The surface this binder covered, on a GAF domain-containing protein from Actinomycetes, centred on a short, leucine-rich stretch of helix and loop. Flanking loops offered exposed backbone groups for hydrogen bonding, while lysine and arginine side chains added positive charge. The binder was a helical miniprotein of 67 residues.

Target sequence: MRTLEPLYPRDDGDQIRRALLTLLRGTGLPVAFGGMVQPGGPPRMTITELAGTSTAALRGLAINAGAGLGGKALALGLPLRVDDYPEARSISHEYDGPVAAEGLRSVVAVPIVVRREVRAVLYGAVRQRLALGDRLVAAAVNAGRELERRLTDRDAARPRSPPCGRPPPTRGQRPRRGPGLRVPPDRT

Starting binder: METAEDIVLEILLYLNDPGFLNEEEKLKIYAEIREIVRKNGMPTPEGLRALRELKKRVKKEYDEKKQ

A model of the two together, with the target as the first chain:
Amino acid sequence: MRTLEPLYPRDDGDQIRRALLTLLRGTGLPVAFGGMVQPGGPPRMTITELAGTSTAALRGLAINAGAGLGGKALALGLPLRVDDYPEARSISHEYDGPVAAEGLRSVVAVPIVVRREVRAVLYGAVRQRLALGDRLVAAAVNAGRELERRLTDRDAARPRSPPCGRPPPTRGQRPRRGPGLRVPPDRT
Amino acid sequence: METAEDIVLEILLYLNDPGFLNEEEKLKIYAEIREIVRKNGMPTPEGLRALRELKKRVKKEYDEKKQ
Repeated sequence: MRTLEPLYPRDDGDQIRRALLTLLRGTGLPVAFGGMVQPGGPPRMTITELAGTSTAALRGLAINAGAGLGGKALALGLPLRVDDYPEARSISHEYDGPVAAEGLRSVVAVPIVVRREVRAVLYGAVRQRLALGDRLVAAAVNAGRELERRLTDRDAARPRSPPCGRPPPTRGQRPRRGPGLRVPPDRT
Repeated sequence: METAEDIVLEILLYLNDPGFLNEEEKLKIYAEIREIVRKNGMPTPEGLRALRELKKRVKKEYDEKKQ
């Protein structure tokens, strides 16, 4: 029987997948995907989990900070949305191939922030051009709260934790501000 | 009334012009926005003022680069 240790890398996929299912249910969107952020210089994340997709085109896609929609959410630490990904002028289009392969139009990206670092990015999407309203974005943000809490608890449980009963402050108790930022498609 | 979201989105429009900033420069601006939001929360009067000042700086640099 193993002692209590930090989560193994294989458990990350399960935690992301649970959050994606919560996102689908909470937003009503048909597609969700995401993955964990690798720490280091400029951070990057790899999309490892897909839900509601028709292909695997998004799986394994490496997202650099600042690139595309999710890369900007990663760099800013703020939720972002576009109503029409292929036409959006406030994002860069490095990832249009996989996005087009899934037929995605409206997309929201939600960064999961723990200890002032983005640890994961979750996306919700639909294959029609829709205006993603503030309530939908708030629901997407709320879907990430359990993942944020679990990652915060994992950080607090690191093996060098003091043996005392005093709880350290948790970073997952910050209130989230309203819906994320909307990124209009100026090309329209 | 101009919201924090409006200010950030306008900054992003400047940054996405391919002739304006390279990727390292863009990442610095993203980090500035992130720090403003972290320090002040959103929305606060101080946070909105800081975001407006950043927008002004970015716009000035953008207009100057069209030289």

Every structure here was computed, and every binding outcome was predicted from those models rather than measured.

Step 1 tried p.Met42Tyr, in the loop after the binder's second helix, and predicted affinity stayed about the same. Met42 had hydrogen-bonded through its backbone to target Arg177, whereas the tyrosine rested against target Leu78. The binder shifted, and its Val8 left target Leu181. Gains and losses may have cancelled, and the starting design remained the current lead.

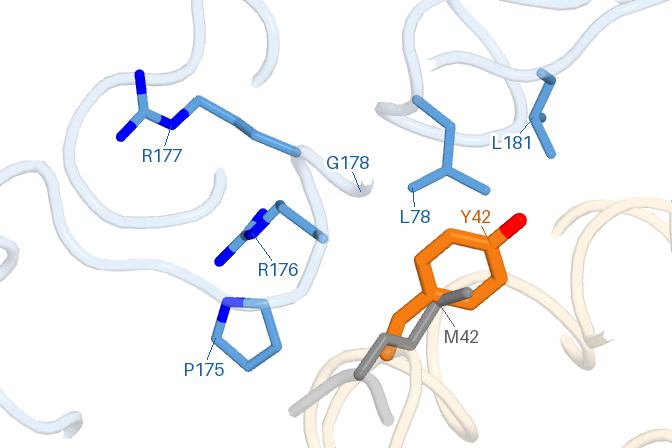
The p.Met42Tyr edit with target Leu78, Arg177 and Leu181, showing the old side chain in gray, the new in orange and target residues in blue. Only one of the repeated predictions is pictured each time, with dashes for its possible hydrogen bonds; the text follows the consensus of the predictions, so the two can differ.

Step 2, p.Val8Ile/p.Pro43Asn, came out ahead in the prediction. In the first helix, Val8 had leaned on target Leu181, while Ile8 only grazed target Leu76 and Leu78. In the loop, Pro43 had brushed target Arg177, and Asn43 found no lasting partner. Elsewhere, binder Arg34 gained contact with target Gly77 and binder Leu12 lost target Leu76. These contacts offered no clear explanation, and neither edit could be credited alone. Both entered the current lead.

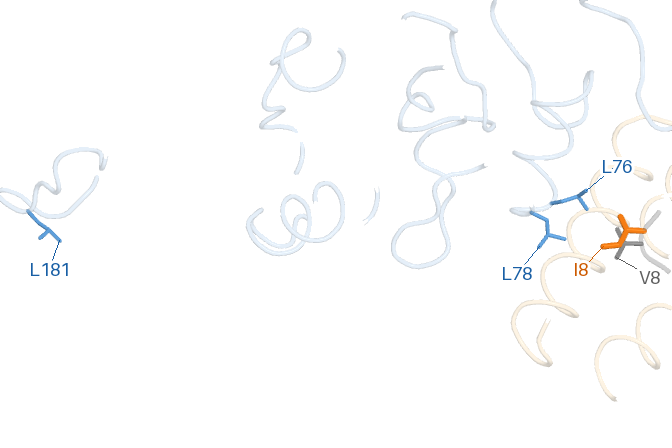
The p.Val8Ile edit with target Leu76, Leu78 and Leu181.

With p.Leu12Val in step 3, the binder became far less likely to bind, by the model. Leu12, in the first helix, had sat against target Ser90, but the variant could not be placed reliably. Valine branches right beside the backbone and is less comfortable in a helix, which may have mattered here. Leucine stayed.

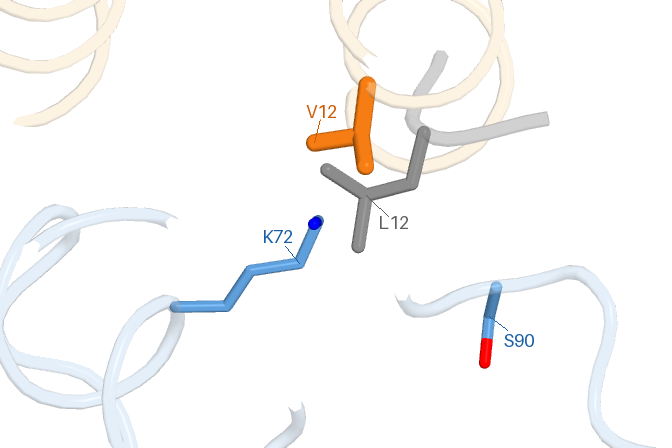
The p.Leu12Val edit with target Lys72 and Ser90.

Step 4 combined p.Asn16Leu/p.Ile33Phe, and predicted affinity fell sharply. Asn16, in the first helix, had hydrogen-bonded to the backbone of target Arg89 and Ile91, while Ile33, in the second, lay against target Leu76. No convincing complex emerged. A leucine side chain cannot make those bonds, and phenylalanine may have been too bulky, but the effects could not be separated. Both edits were dropped.

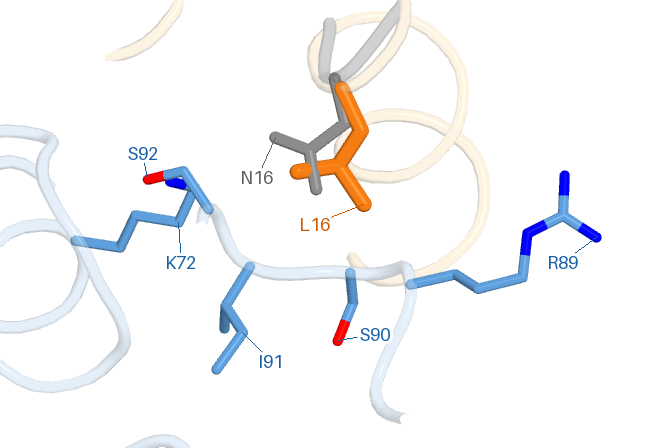
The p.Asn16Leu edit laid onto the earlier pose, with target Arg89, Ser90, Ile91 and Ser92.

Step 5, p.Tyr30His, was predicted to destabilize the complex severely. From the second helix, Tyr30 had spread across target Gly66, Lys72, Ala75 and Leu76. With histidine, the model found no dependable binding position, perhaps because a smaller, more polar ring covered that patch poorly. The edit was discarded.

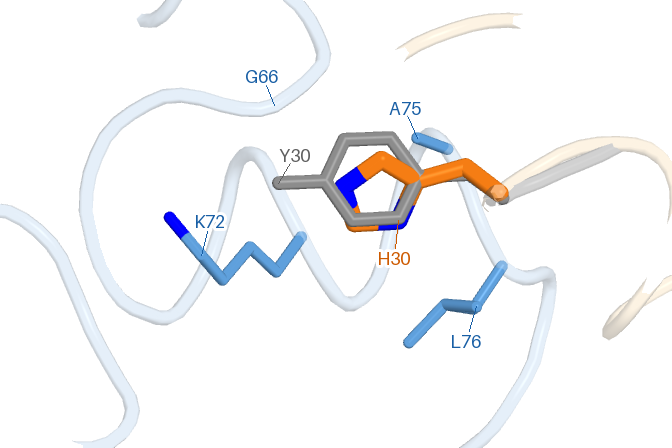
The p.Tyr30His edit laid onto the earlier pose, with target Gly66, Lys72, Ala75 and Leu76.

In step 6, p.Tyr30Trp came out far behind in the prediction. The larger ring also left the binder's placement uncertain, with no assurance that any of tyrosine's contacts survived. Taken with histidine, this suggested that the patch required a particular size and shape of ring. Tyr30 was retained.

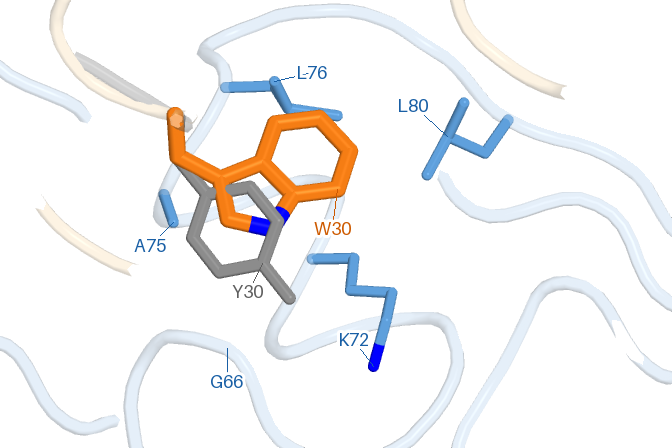
The p.Tyr30Trp edit laid onto the earlier pose, with target Gly66, Lys72, Ala75, Leu76 and Leu80.

Step 7 introduced p.Leu27Trp in the second helix, and predicted affinity decreased. Leucine had touched target Ala65, and tryptophan reached target Pro43 and Ala75 as well, but the binder moved. Its Asn16 gained hydrogen bonds to target Lys72 and the Ser90 backbone. However, its Tyr30 lost Lys72, and its Arg34 left Gly77 and traded a backbone hydrogen bond with Arg116 for one with Ala75. The extra bulk apparently cost more than it added, and the current lead stood.

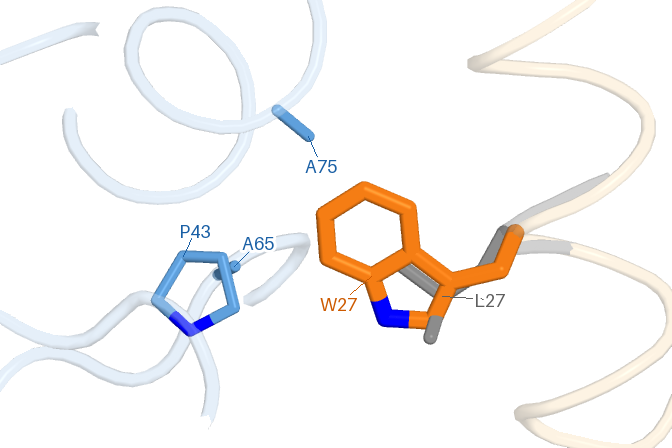
The p.Leu27Trp edit with target Pro43, Ala65 and Ala75, the old binder laid onto the new pose.

The model rated step 8, p.Leu27Glu, much less likely to bind. Glutamate kept no consistent contact with the target. The binder again shifted, bringing its Leu9 onto target Ser90, while its Tyr30 and Arg34 changed partners as in step 7. Leucine was kept, its moderate, nonpolar side chain seemingly helping to seat the second helix.

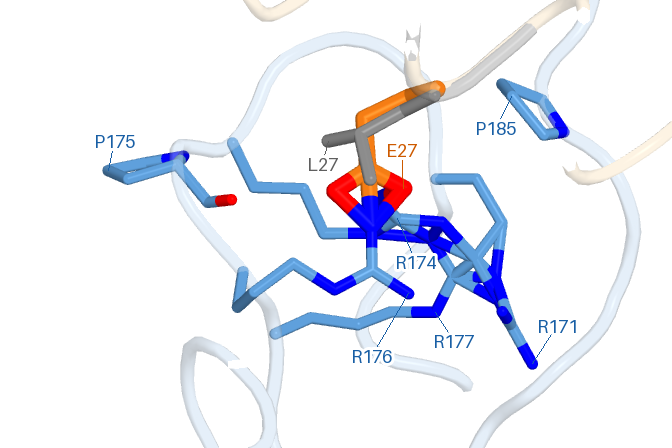
The p.Leu27Glu edit with target Arg171, Arg174, Arg176 and Arg177, the old binder laid onto the new pose.

Step 9 paired p.Ile33Glu/p.Arg34Ile in the second helix and fell far behind in the prediction. Both original residues had rested on target Leu76, with Arg34 also touching Gly77 and hydrogen-bonding to the Arg116 backbone. The variant had no trustworthy placement. Putting a charge beside leucine or removing that hydrogen bond could each have been responsible, and neither edit was kept.

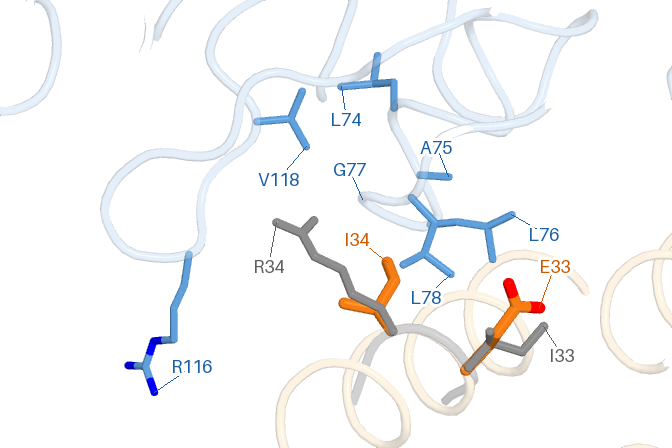
The p.Ile33Glu/p.Arg34Ile edits laid onto the earlier pose, with target Leu76, Gly77, Leu78 and Arg116.

Step 10, p.Ile33Leu, was predicted to destabilize the complex. Leucine met target Leu76 just as isoleucine had, and binder Asn16 even gained hydrogen bonds to target Lys72 and the Ser90 backbone. The contacts did not explain the decline, although isoleucine's branching may have fitted more closely. Ile33 remained.

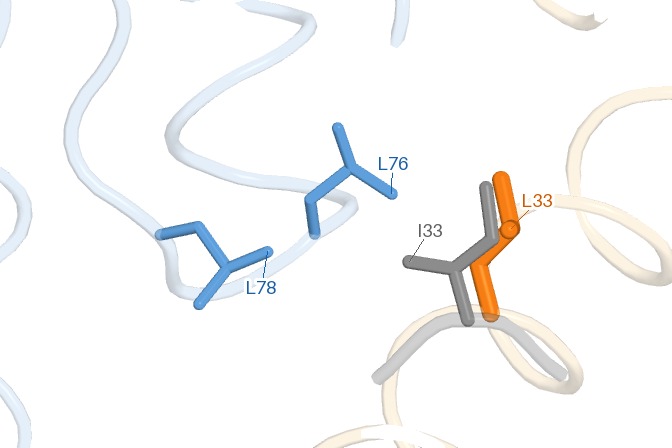
The p.Ile33Leu edit with target Leu76 and Leu78.

For p.Asn16Trp in step 11, predicted affinity dropped steeply. Asparagine's small amide had bonded to the backbone of target Arg89 and Ile91, and with tryptophan the model could not settle on a complex. A large ring probably could neither fit against that loop nor reproduce the bonds. The current lead was unchanged.

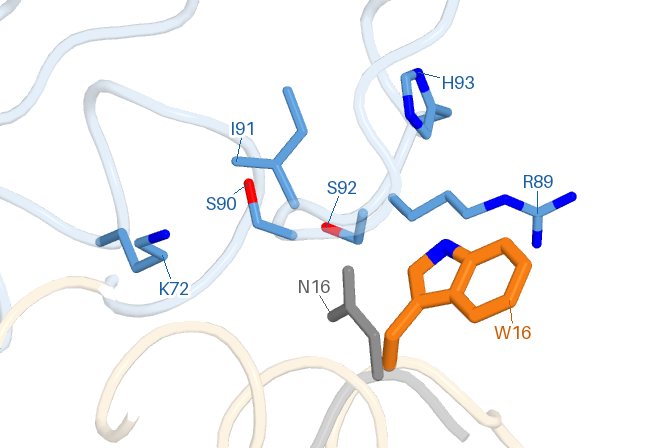
The p.Asn16Trp edit with target Lys72 and the stretch from Arg89 to His93.

Step 12 returned to p.Met42Tyr, and predicted affinity increased. In the current lead, Met42 already lay against target Leu78, and tyrosine kept that contact, possibly presenting a broader, more rigid face. The edit had been neutral in step 1, before Ile8 and Asn43 arrived, so its value seemed to depend on its surroundings. Tyr42 joined the current lead.

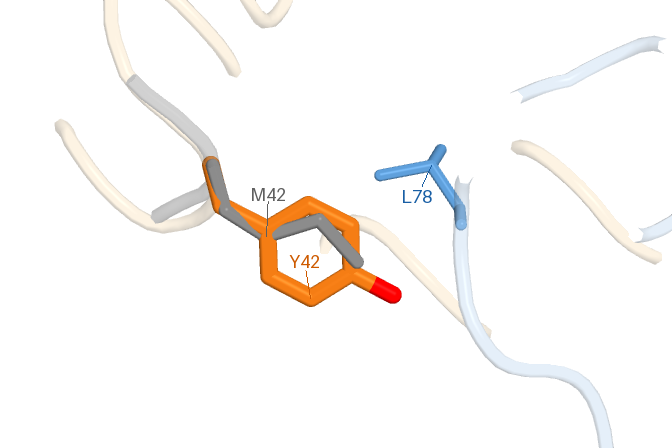
The p.Met42Tyr edit with target Leu78.

Step 13, p.Asn16His/p.Val37Ile, made binding far less likely, by the model. Asn16 had been hydrogen-bonding to the backbone of target Arg89, Ile91 and Ser92, and Val37, in the second helix, touched target Leu78. No reliable complex was found. Histidine may have had the wrong geometry for those bonds, consistent with the other replacements of Asn16, but crowding by Ile37 could not be excluded. Both were set aside.

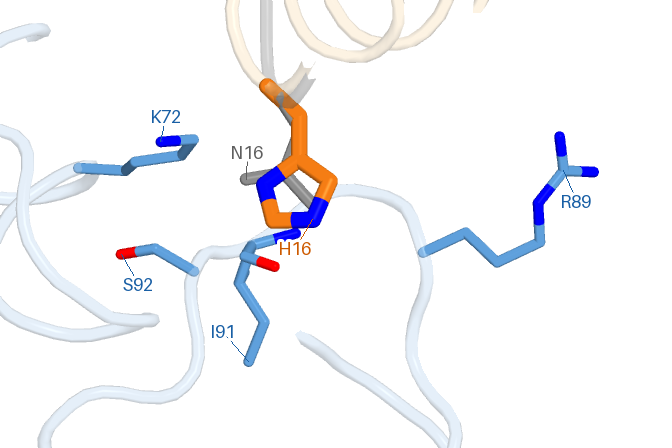
The p.Asn16His edit with target Lys72, Arg89, Ile91 and Ser92.

In step 14, p.Leu12Ser was predicted to stabilize the complex. Leucine had pressed against target Lys72 and Ser90, whereas serine hydrogen-bonded to Lys72 while still touching Ser90. The binder shifted, and its Asn16 exchanged backbone partners Arg89 and Ile91 for Ser90. A small hydroxyl plausibly suited this polar spot, offering a bond that neither leucine nor valine could make. This variant became the current lead.

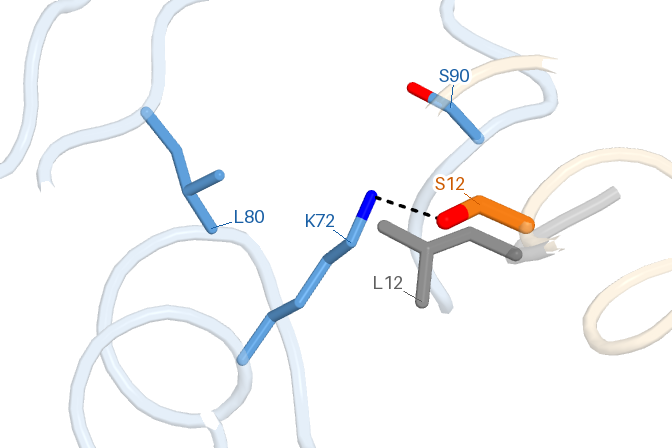
The p.Leu12Ser edit with target Lys72, Leu80 and Ser90.

Step 15 tested p.Arg34Ile alone, and it came out far behind in the prediction. Arginine had lain against target Leu76 and hydrogen-bonded to the Arg116 backbone, while the variant had no credible bound position. Isoleucine probably lacked the necessary reach and polar tip. This edit could have sufficed to cause the decline in step 9, leaving the effect of Glu33 unknown. Arg34 stayed.

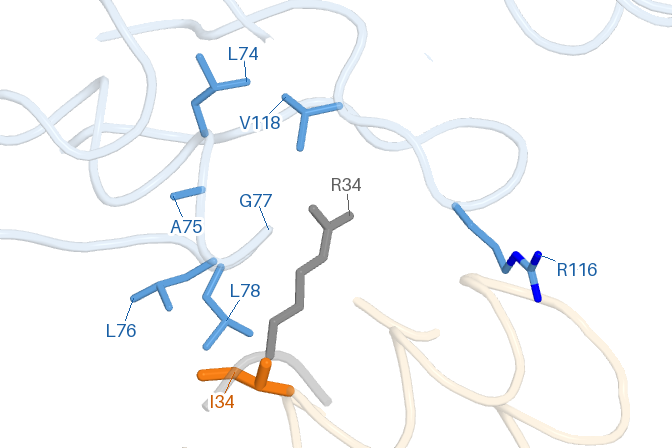
The p.Arg34Ile edit with target Leu76, Gly77, Leu78 and Arg116.

The best design overall came from step 14 and carried p.Val8Ile/p.Leu12Ser/p.Met42Tyr/p.Pro43Asn. It finished far ahead of the start in the prediction, with a confidently modelled interface.

Final binder: METAEDIILEISLYLNDPGFLNEEEKLKIYAEIREIVRKNGYNTPEGLRALRELKKRVKKEYDEKKQ

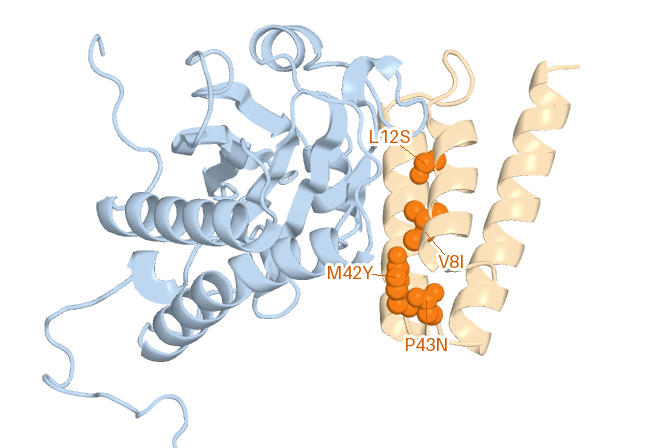
The whole final complex, with the target in pale blue, the binder in pale orange and side chains differing from the start as orange spheres.

Against this target, the predictions favored a closely fitted nonpolar surface on the binder's second helix and following loop: Leu27 on target Ala65, Tyr30 across Gly66, Lys72, Ala75 and Leu76, Ile33 on Leu76, and Val37 and Tyr42 on Leu78. Around it, they favored well-placed hydrogen bonds, from binder Ser12 to target Lys72, Asn16 to the loop backbone around Ser90, and Arg34 to the Arg116 backbone. Binder Leu13 on target Arg89 and Ser90, and a salt bridge from binder Glu5 to target Arg81, were present but untested.

The model disfavored valine at binder position 12, larger residues at 16, tryptophan or glutamate at 27, histidine or tryptophan at 30, leucine at 33 and isoleucine at 34. Extra bulk and extra contacts were no guarantee of higher predicted affinity when the shape did not fit.